Designing a minibinder for an archaeal SAD domain protein

The target is a threonyl/alanyl tRNA synthetase SAD domain-containing protein from Archaea.

Target sequence: MKPNEGRLQTGEHILAKILENKIINCKVRIAKFFSDYGEVEFLTTYDLRKIPLEDLNFEINKIVKSNLNVNIQIFNKMEIKDFEKLRVNKELEKIRIVSIGDFDSRPCGDPHINKTLEIGNFYVEKIKRVGNNRYRITFRVE

Starting minibinder: NMTFREMYRLYRHKLYDMYGEEMAPAFNRFVDGIEAIGVDDFDKMSEEEKMAALKELAQGLFNDEEIDGILFILEAIIHKYLRQQQ

Computed backbone of the complex, before any changes:
């Protein structure tokens, strides 16, 4: 795992959960991860640019500071309740689930840190509208 | 470690969900183009060269309104492949 990859990956899951909870029709698309920052896209009819970055970063930091356990479990698809609702390649036989305490659980094949406090300083830097109902968020770790 | 083609197959459902599975031939041609360059050789290009290569590979494959969103997903898949190699 590269030095910041787990911090960025786990932070992105927290960001995605906050937005998907806050906004009823908001769905994460996919993320790109660089050395000390990333870009993630969301689909939503809500104008994400109306969210004050300070408020969003306060919510993220609250979860980071809670020092939740990050657990990785691999399930056979038959073990997963409501497998058909998961946003995964349905041809997979084994699904890797990353859980952040009771806050979030989602499929992810990428590296994560063990506890959310290890994320350290993570913040959303900007939100852009990049298409119809499509937003791109830049996030960074320091 | 997965091959690039395997990584593409793992994530192409995100393209299908957004743009339709009928677009698969265009996606496959783009992926064929990346494989022809070589993903490692593509990674060694400057950012300007990478953008030029992506635009050239996408030429005639995607409409102007969709190309940015399609390329973001395809670039994300390329990036996932490259990060697993490191």
């Amino acid at each position: 795992m590269k030095p910041n990859e787990g911090r960025l990956q786990t932070g992105e899951h927290i960001l995605a959960k906050i937005l998907e909870n806050k906004i009823i029709n908001c769905k994460v698309r996919i993320a790109k991860f660089f050395s000390d920052y990333g870009e993630v896209e969301f689909l939503t009819t809500y104008d994400l640019r109306k969210i004050p970055l300070e408020d969003l970063n306060f919510e993220i930091n609250k979860i980071v500071k809670s020092n939740l356990n990050v657990n990785i479990q691999i399930f056979n698809k038959m073990e997963i309740k409501d497998f058909e609702k998961l946003r995964v390649n349905k041809e997979l036989e084994k699904i890797r689930i990353v859980s952040i305490g009771d806050f979030d659980s989602r499929p992810c094949g990428d590296p994560h840190i063990n506890k959310t406090l290890e994320i350290g300083n993570f913040y959303v830097e900007k939100i852009k509208r990049v298409g119809n109902n499509r937003y791109r968020i830049t996030f960074r770790v320091e | 470690n997965m091959t690039f083609r395997e990584m593409y197959r793992l994530y192409r459902h995100k393209l299908y969900d957004m743009y339709g599975e009928e677009m698969a031939p265009a996606f496959n041609r783009f992926v064929d183009g990346i494989e022809a360059i070589g993903v490692d050789d593509f990674d060694k290009m400057s950012e300007e060269e990478k953008m030029a290569a992506l635009k050239e590979l996408a030429q005639g494959l995607f409409n102007d309104e969709e190309i940015d969103g399609i390329l973001f997903i395809l670039e994300a898949i390329i990036h996932k492949y490259l990060r697993q190699q490191q």

Every structure and binding outcome here is computed rather than measured.

Problem: The starting design is our first reference. Glu65Asp shortens a binder loop residue that has no steady contact with the target. Does this candidate gain or lose predicted affinity?

Solution: Neither; predicted affinity is about the same, so the reference stays. Asp65 also finds no lasting partner, which probably explains why the shorter acid matters so little.

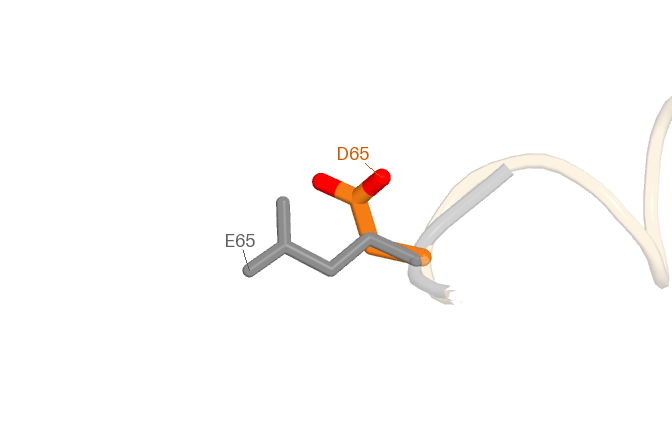
Glu65Asp, with the old side chain gray and the new one orange; target residues, blue in close-ups, are too distant to appear here. In every panel, a dashed line is a polar contact in that particular model; the description keeps to bonds found in a majority of the models.

Problem: Ala76, in the binder's fifth helix, rests against the target's Ile30 and Lys32. With Ala76Tyr, would you expect a stronger or weaker binder?

Solution: Much weaker, by prediction. Tyr76 touches the same residues plus the target's Ala31, but binder Lys14 loses its hydrogen bond to the backbone of target Arg29. The ring probably needs more room than this spot offers. Alanine stays.

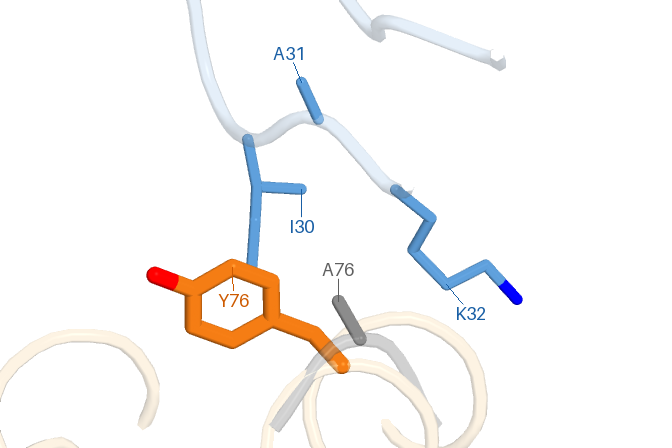
Ala76Tyr beside the target's Ile30, Ala31 and Lys32.

Problem: His13, in the binder's first helix, lies against Val88 and Asn89 in a target loop. Would His13Tyr make the binder better?

Solution: Probably, yes. Predicted binding improves, and this candidate becomes the reference. Tyr13 has the same partners, so no new contact explains the gain, though its larger ring may cover the loop more snugly.

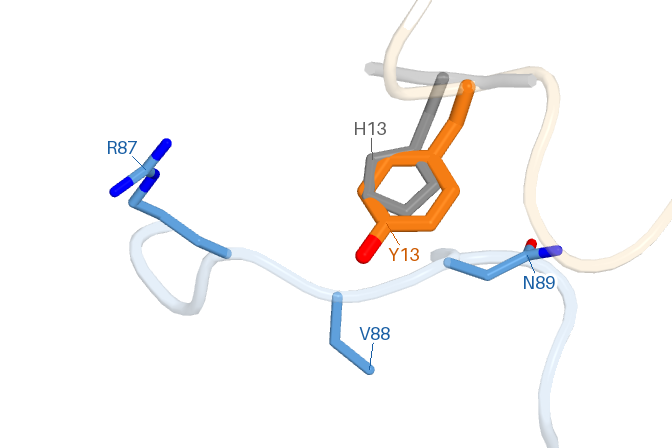
His13Tyr with the target's Arg87, Val88 and Asn89.

Problem: Phe72, in the binder's fifth helix, spreads across the target's strands, touching Ile30, Lys32, Glu39, Glu41 and Arg136. Does Phe72Ile gain or lose predicted affinity?

Solution: It loses predicted affinity, so phenylalanine stays. Ile72 reaches only Glu41. Despite some new contacts farther along the helix, the binder also loses the Lys14 hydrogen bond and Asp68's salt bridge to target Arg134. A short, branched side chain seems unable to replace the broad ring.

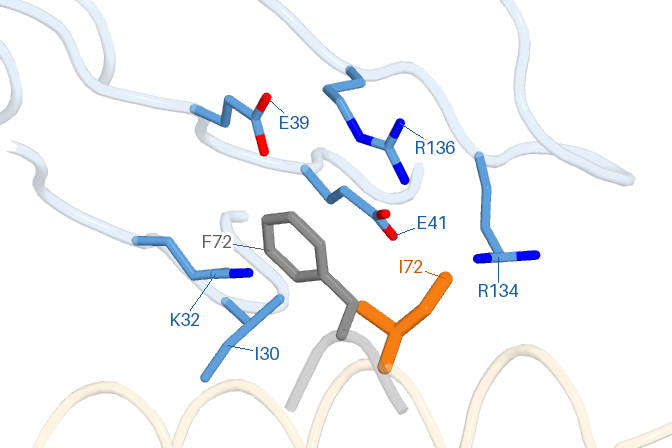
Phe72Ile with the target's Ile30, Lys32, Glu39, Glu41, Arg134 and Arg136.

Problem: Asp17, in the binder's first helix, makes no lasting contact with the target. Would you expect Asp17Glu to give a stronger or weaker binder?

Solution: Stronger, in the prediction, and Glu17 joins Tyr13 in the reference. It forms a salt bridge with target Arg87, probably because the extra methylene brings its charge within reach. A salt bridge also appears between binder Arg12 and target Glu91, and may contribute.

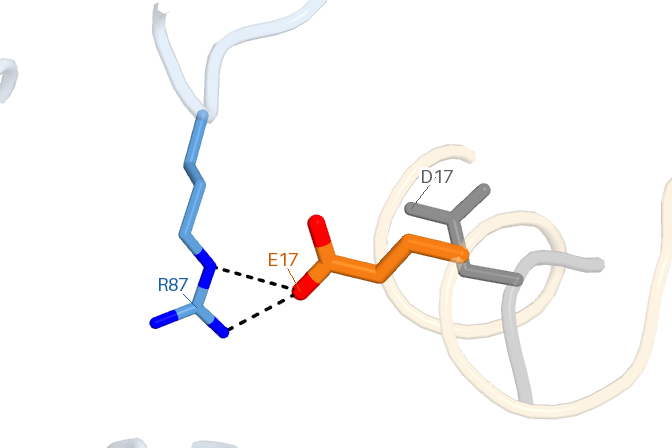
Asp17Glu beside the target's Arg87.

Problem: The binder's Arg9 hydrogen-bonds through its backbone to the target's Asn89. Would Arg9Lys improve the binder?

Solution: Probably not; predicted binding looks unchanged, and arginine stays. Lys9 makes the same bond, which makes sense for an interaction that uses the main chain.

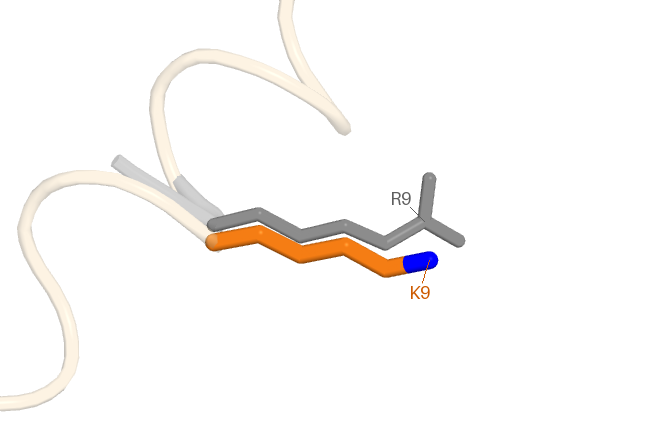
Arg9Lys, with no target residue near enough to draw.

Problem: The binder's Leu10 leans on target Leu92, while its backbone hydrogen-bonds to target Asn89. Does Leu10Asn raise or lower predicted affinity?

Solution: Neither; computed affinity is comparable, and leucine stays. Asn10 hydrogen-bonds to Asn89 but lets go of Leu92. Nearby, binder Tyr13 gains a hydrogen bond to the backbone of target Arg87, while binder Arg9 loses its bond to Asn89. The gains and losses may cancel.

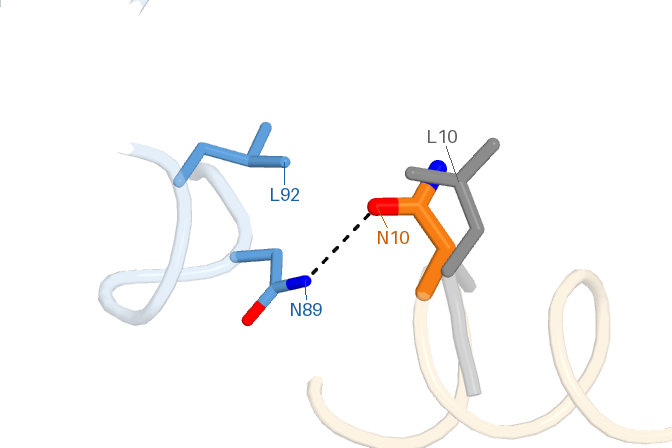
Leu10Asn with the target's Asn89 and Leu92.

Problem: In the current reference, binder Phe72 covers the target's Ile30, Lys32, Glu41 and Arg136. With Phe72Leu, would you predict stronger or weaker binding?

Solution: Far weaker, as modelled, so the change is dropped. Leu72 keeps Ile30 and Glu41 but misses Lys32 and Arg136. The neighbouring binder Ile73 comes away from target Arg29 and Ile30, and binder Lys14 loses its hydrogen bond. With isoleucine and leucine both falling short, the site appears to need the ring's reach and flat shape as well as its hydrophobicity.

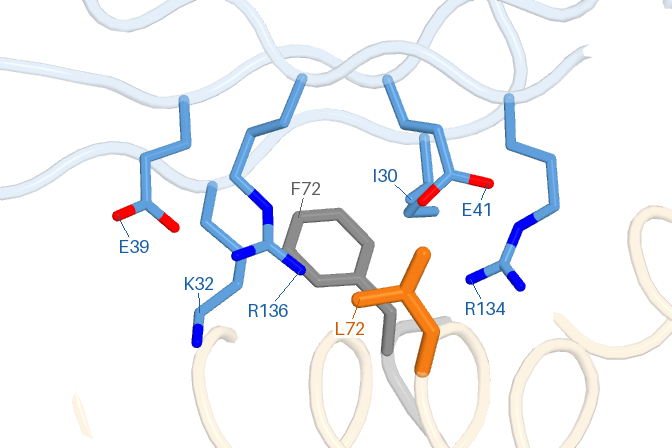
Phe72Leu among the target's Ile30, Lys32, Glu39, Glu41, Arg134 and Arg136.

Problem: Arg83, late in the binder's fifth helix, touches target Phe33 and hydrogen-bonds to its backbone. Would Arg83Leu make the binder better?

Solution: Probably not; predicted binding is about level, and the reference stands. Leu83 gives up Phe33 and settles against target Lys2. Either the arginine's hydrogen bond is worth little, or the new contact makes up for it.

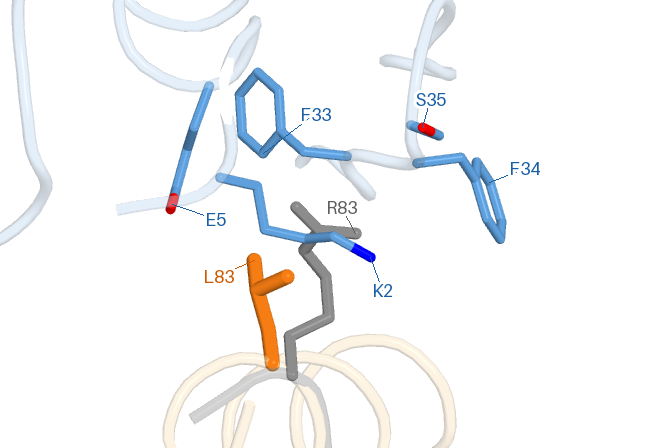
Arg83Leu with the target's Lys2, Glu5, Phe33, Phe34 and Ser35.

Problem: Arg83Tyr puts an aromatic ring in place of that same arginine, the one bonded to target Phe33. Does this candidate gain or lose predicted affinity?

Solution: Neither; predicted affinity holds steady, and arginine stays. Tyr83 touches the target's Lys2, Glu5, Phe33 and Phe34, and its backbone hydrogen-bonds to Lys2. Touching more of the target does not necessarily improve a design.

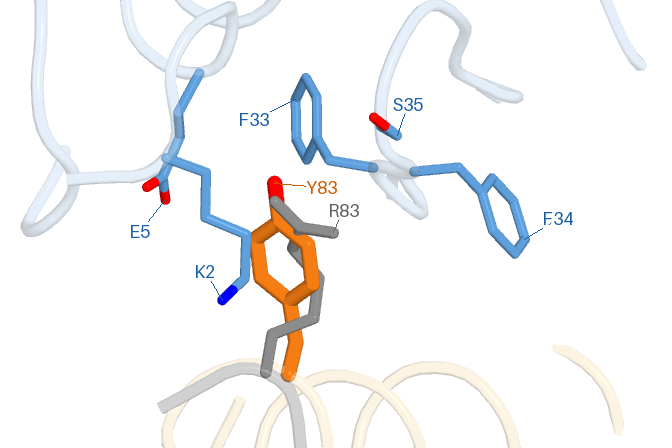
Arg83Tyr beside the target's Lys2, Glu5, Phe33, Phe34 and Ser35.

Problem: Arg83Lys keeps the binder's positive charge but replaces the group that bonds to target Phe33. Would you expect a stronger or weaker binder?

Solution: Neither; it is predicted to bind much as before, and the reference is kept. Lys83 trades Phe33 for a salt bridge with target Glu5. Such different side chains performing alike suggests that position 83 is tolerant.

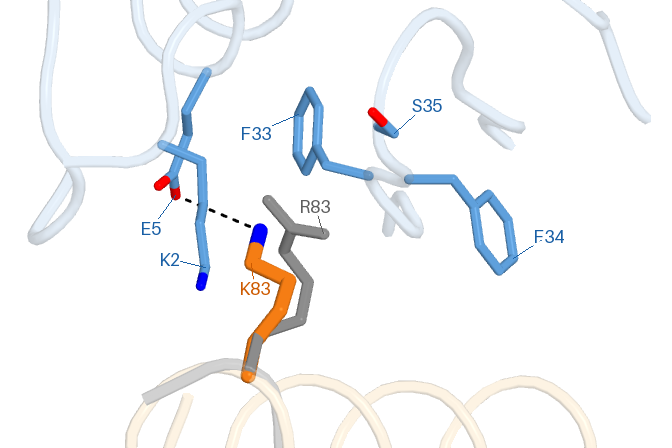
Arg83Lys near the target's Lys2, Glu5, Phe33, Phe34 and Ser35.

Problem: Met18, in the binder's first helix, lies against the target's Arg29. Would Met18Glu improve the binder?

Solution: Probably, yes. Predicted binding is stronger, and Glu18 is carried forward with Tyr13 and Glu17. It still lies against Arg29, now forms a salt bridge with it, and also touches target Leu43. Glutamate seems to preserve methionine's packing while adding a complementary charge.

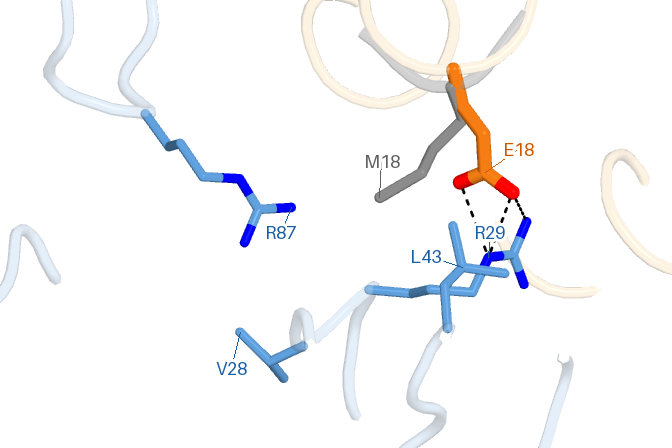
Met18Glu with the target's Val28, Arg29, Leu43 and Arg87.

Problem: Phe27, in the binder's second helix, has no persistent target contact. Phe27Tyr adds a hydroxyl to it. Does predicted affinity rise or fall?

Solution: Predicted affinity falls, so phenylalanine stays. Tyr27 does not engage the target either. Binder Asp68 gains salt bridges to target Arg134 and Arg136, but binder Arg9, Arg12 and Glu18 lose their respective contacts with target Asn89, Glu91 and Leu43. The effect looks indirect: perhaps the hydroxyl disturbs the binder's own packing and shifts the first helix.

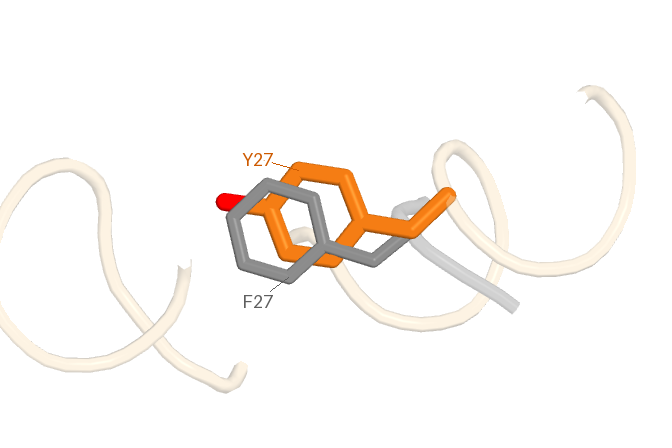
Phe27Tyr, with no target residue close enough to show.

Problem: Tyr11, in the binder's first helix, only grazes the target's Asp110. With Tyr11Leu, would you predict a stronger or weaker binder?

Solution: Much weaker, according to the prediction, and tyrosine stays. Leu11 has no stable target partner. Some contacts appear elsewhere, but binder Arg9 and Leu10 lose their backbone bonds to target Asn89, and Leu10 leaves target Leu92. So light a touch on Asp110 hardly explains the drop; the tyrosine may instead help hold its helix in position.

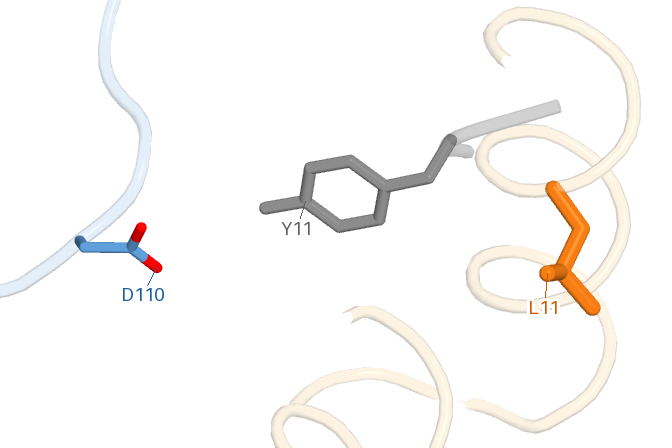
Tyr11Leu beside the target's Asp110.

Problem: The binder's Tyr13 sits against the target's Val88 and Asn89. Would Tyr13Ile make the binder better?

Solution: Probably not; predicted binding looks far worse, and the change is dropped. Ile13 makes no steady target contact, and binder Arg9 and Leu10 again lose hold of Asn89. Binder Glu65 now meets target Gly131 and Asn132, hinting at a shifted pose. Histidine and tyrosine both reach Val88 and Asn89, so a flat ring seems to suit this site.

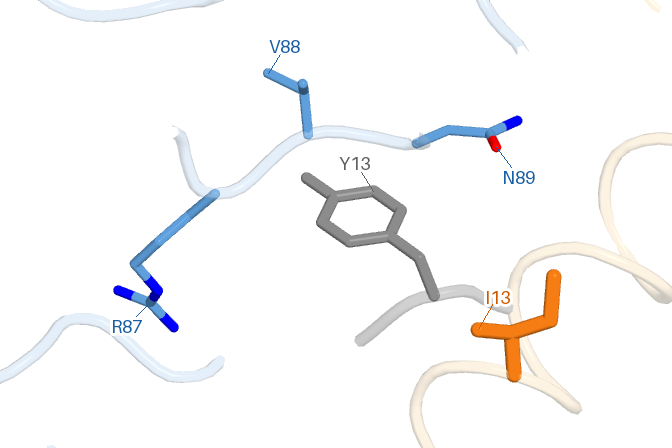
Tyr13Ile with the target's Arg87, Val88 and Asn89.

Problem: With Glu18 now in the reference, binder Leu10 still touches target Leu92 and bonds through its backbone to target Asn89. Does Leu10Asn gain or lose predicted affinity in this setting?

Solution: Neither; predicted affinity is again about the same, and leucine stays. Asn10 bonds to Asn89 and gives up Leu92, binder Tyr13 picks up target Arg87, and binder Arg9 loses its backbone bond. It appears to be the same even trade.

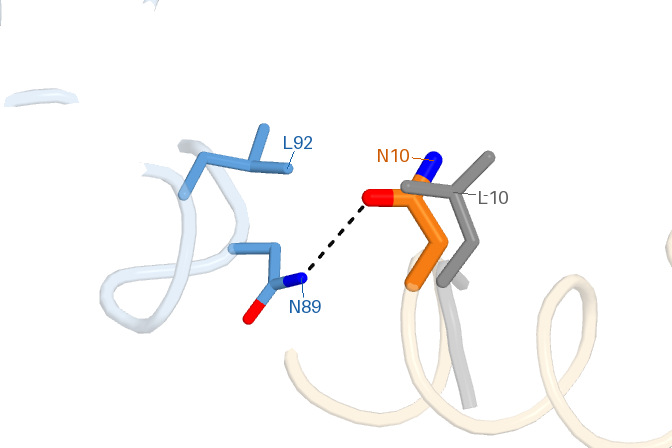
Leu10Asn beside the target's Asn89 and Leu92.

The best design combines His13Tyr, Asp17Glu and Met18Glu. It is predicted to bind far better than the starting design, and its interface is modelled with confidence.

Final sequence: NMTFREMYRLYRYKLYEEYGEEMAPAFNRFVDGIEAIGVDDFDKMSEEEKMAALKELAQGLFNDEEIDGILFILEAIIHKYLRQQQ

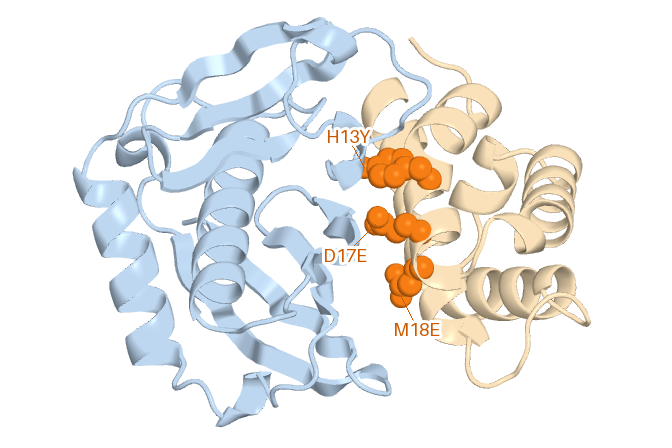
The final complex, with the target pale blue, the binder pale orange, and the side chains from His13Tyr, Asp17Glu and Met18Glu as orange spheres.

For this target, the predictions favor an interface carried by the binder's first and fifth helices. On the first, they favor tyrosine at 13 against the target's Val88 and Asn89, and glutamates at 17 and 18 to pair with its Arg87 and Arg29. On the fifth, they favor phenylalanine at 72 across the target's strands and a small residue, alanine, at 76. Binder Glu75 and Lys80 add modelled salt bridges to target Lys32 and Asp110, though no candidate tests their worth.

Binder positions 9, 10, 65 and 83 accept the changes tried without predicted benefit. The predictions argue against swapping the rings at 11, 13 or 72 for aliphatic side chains, putting a bulky ring at 76, or adding a hydroxyl to Phe27. They favor keeping the binder's Tyr11 and Phe27 even though these make little or no contact with the target, possibly because they support the residues that do.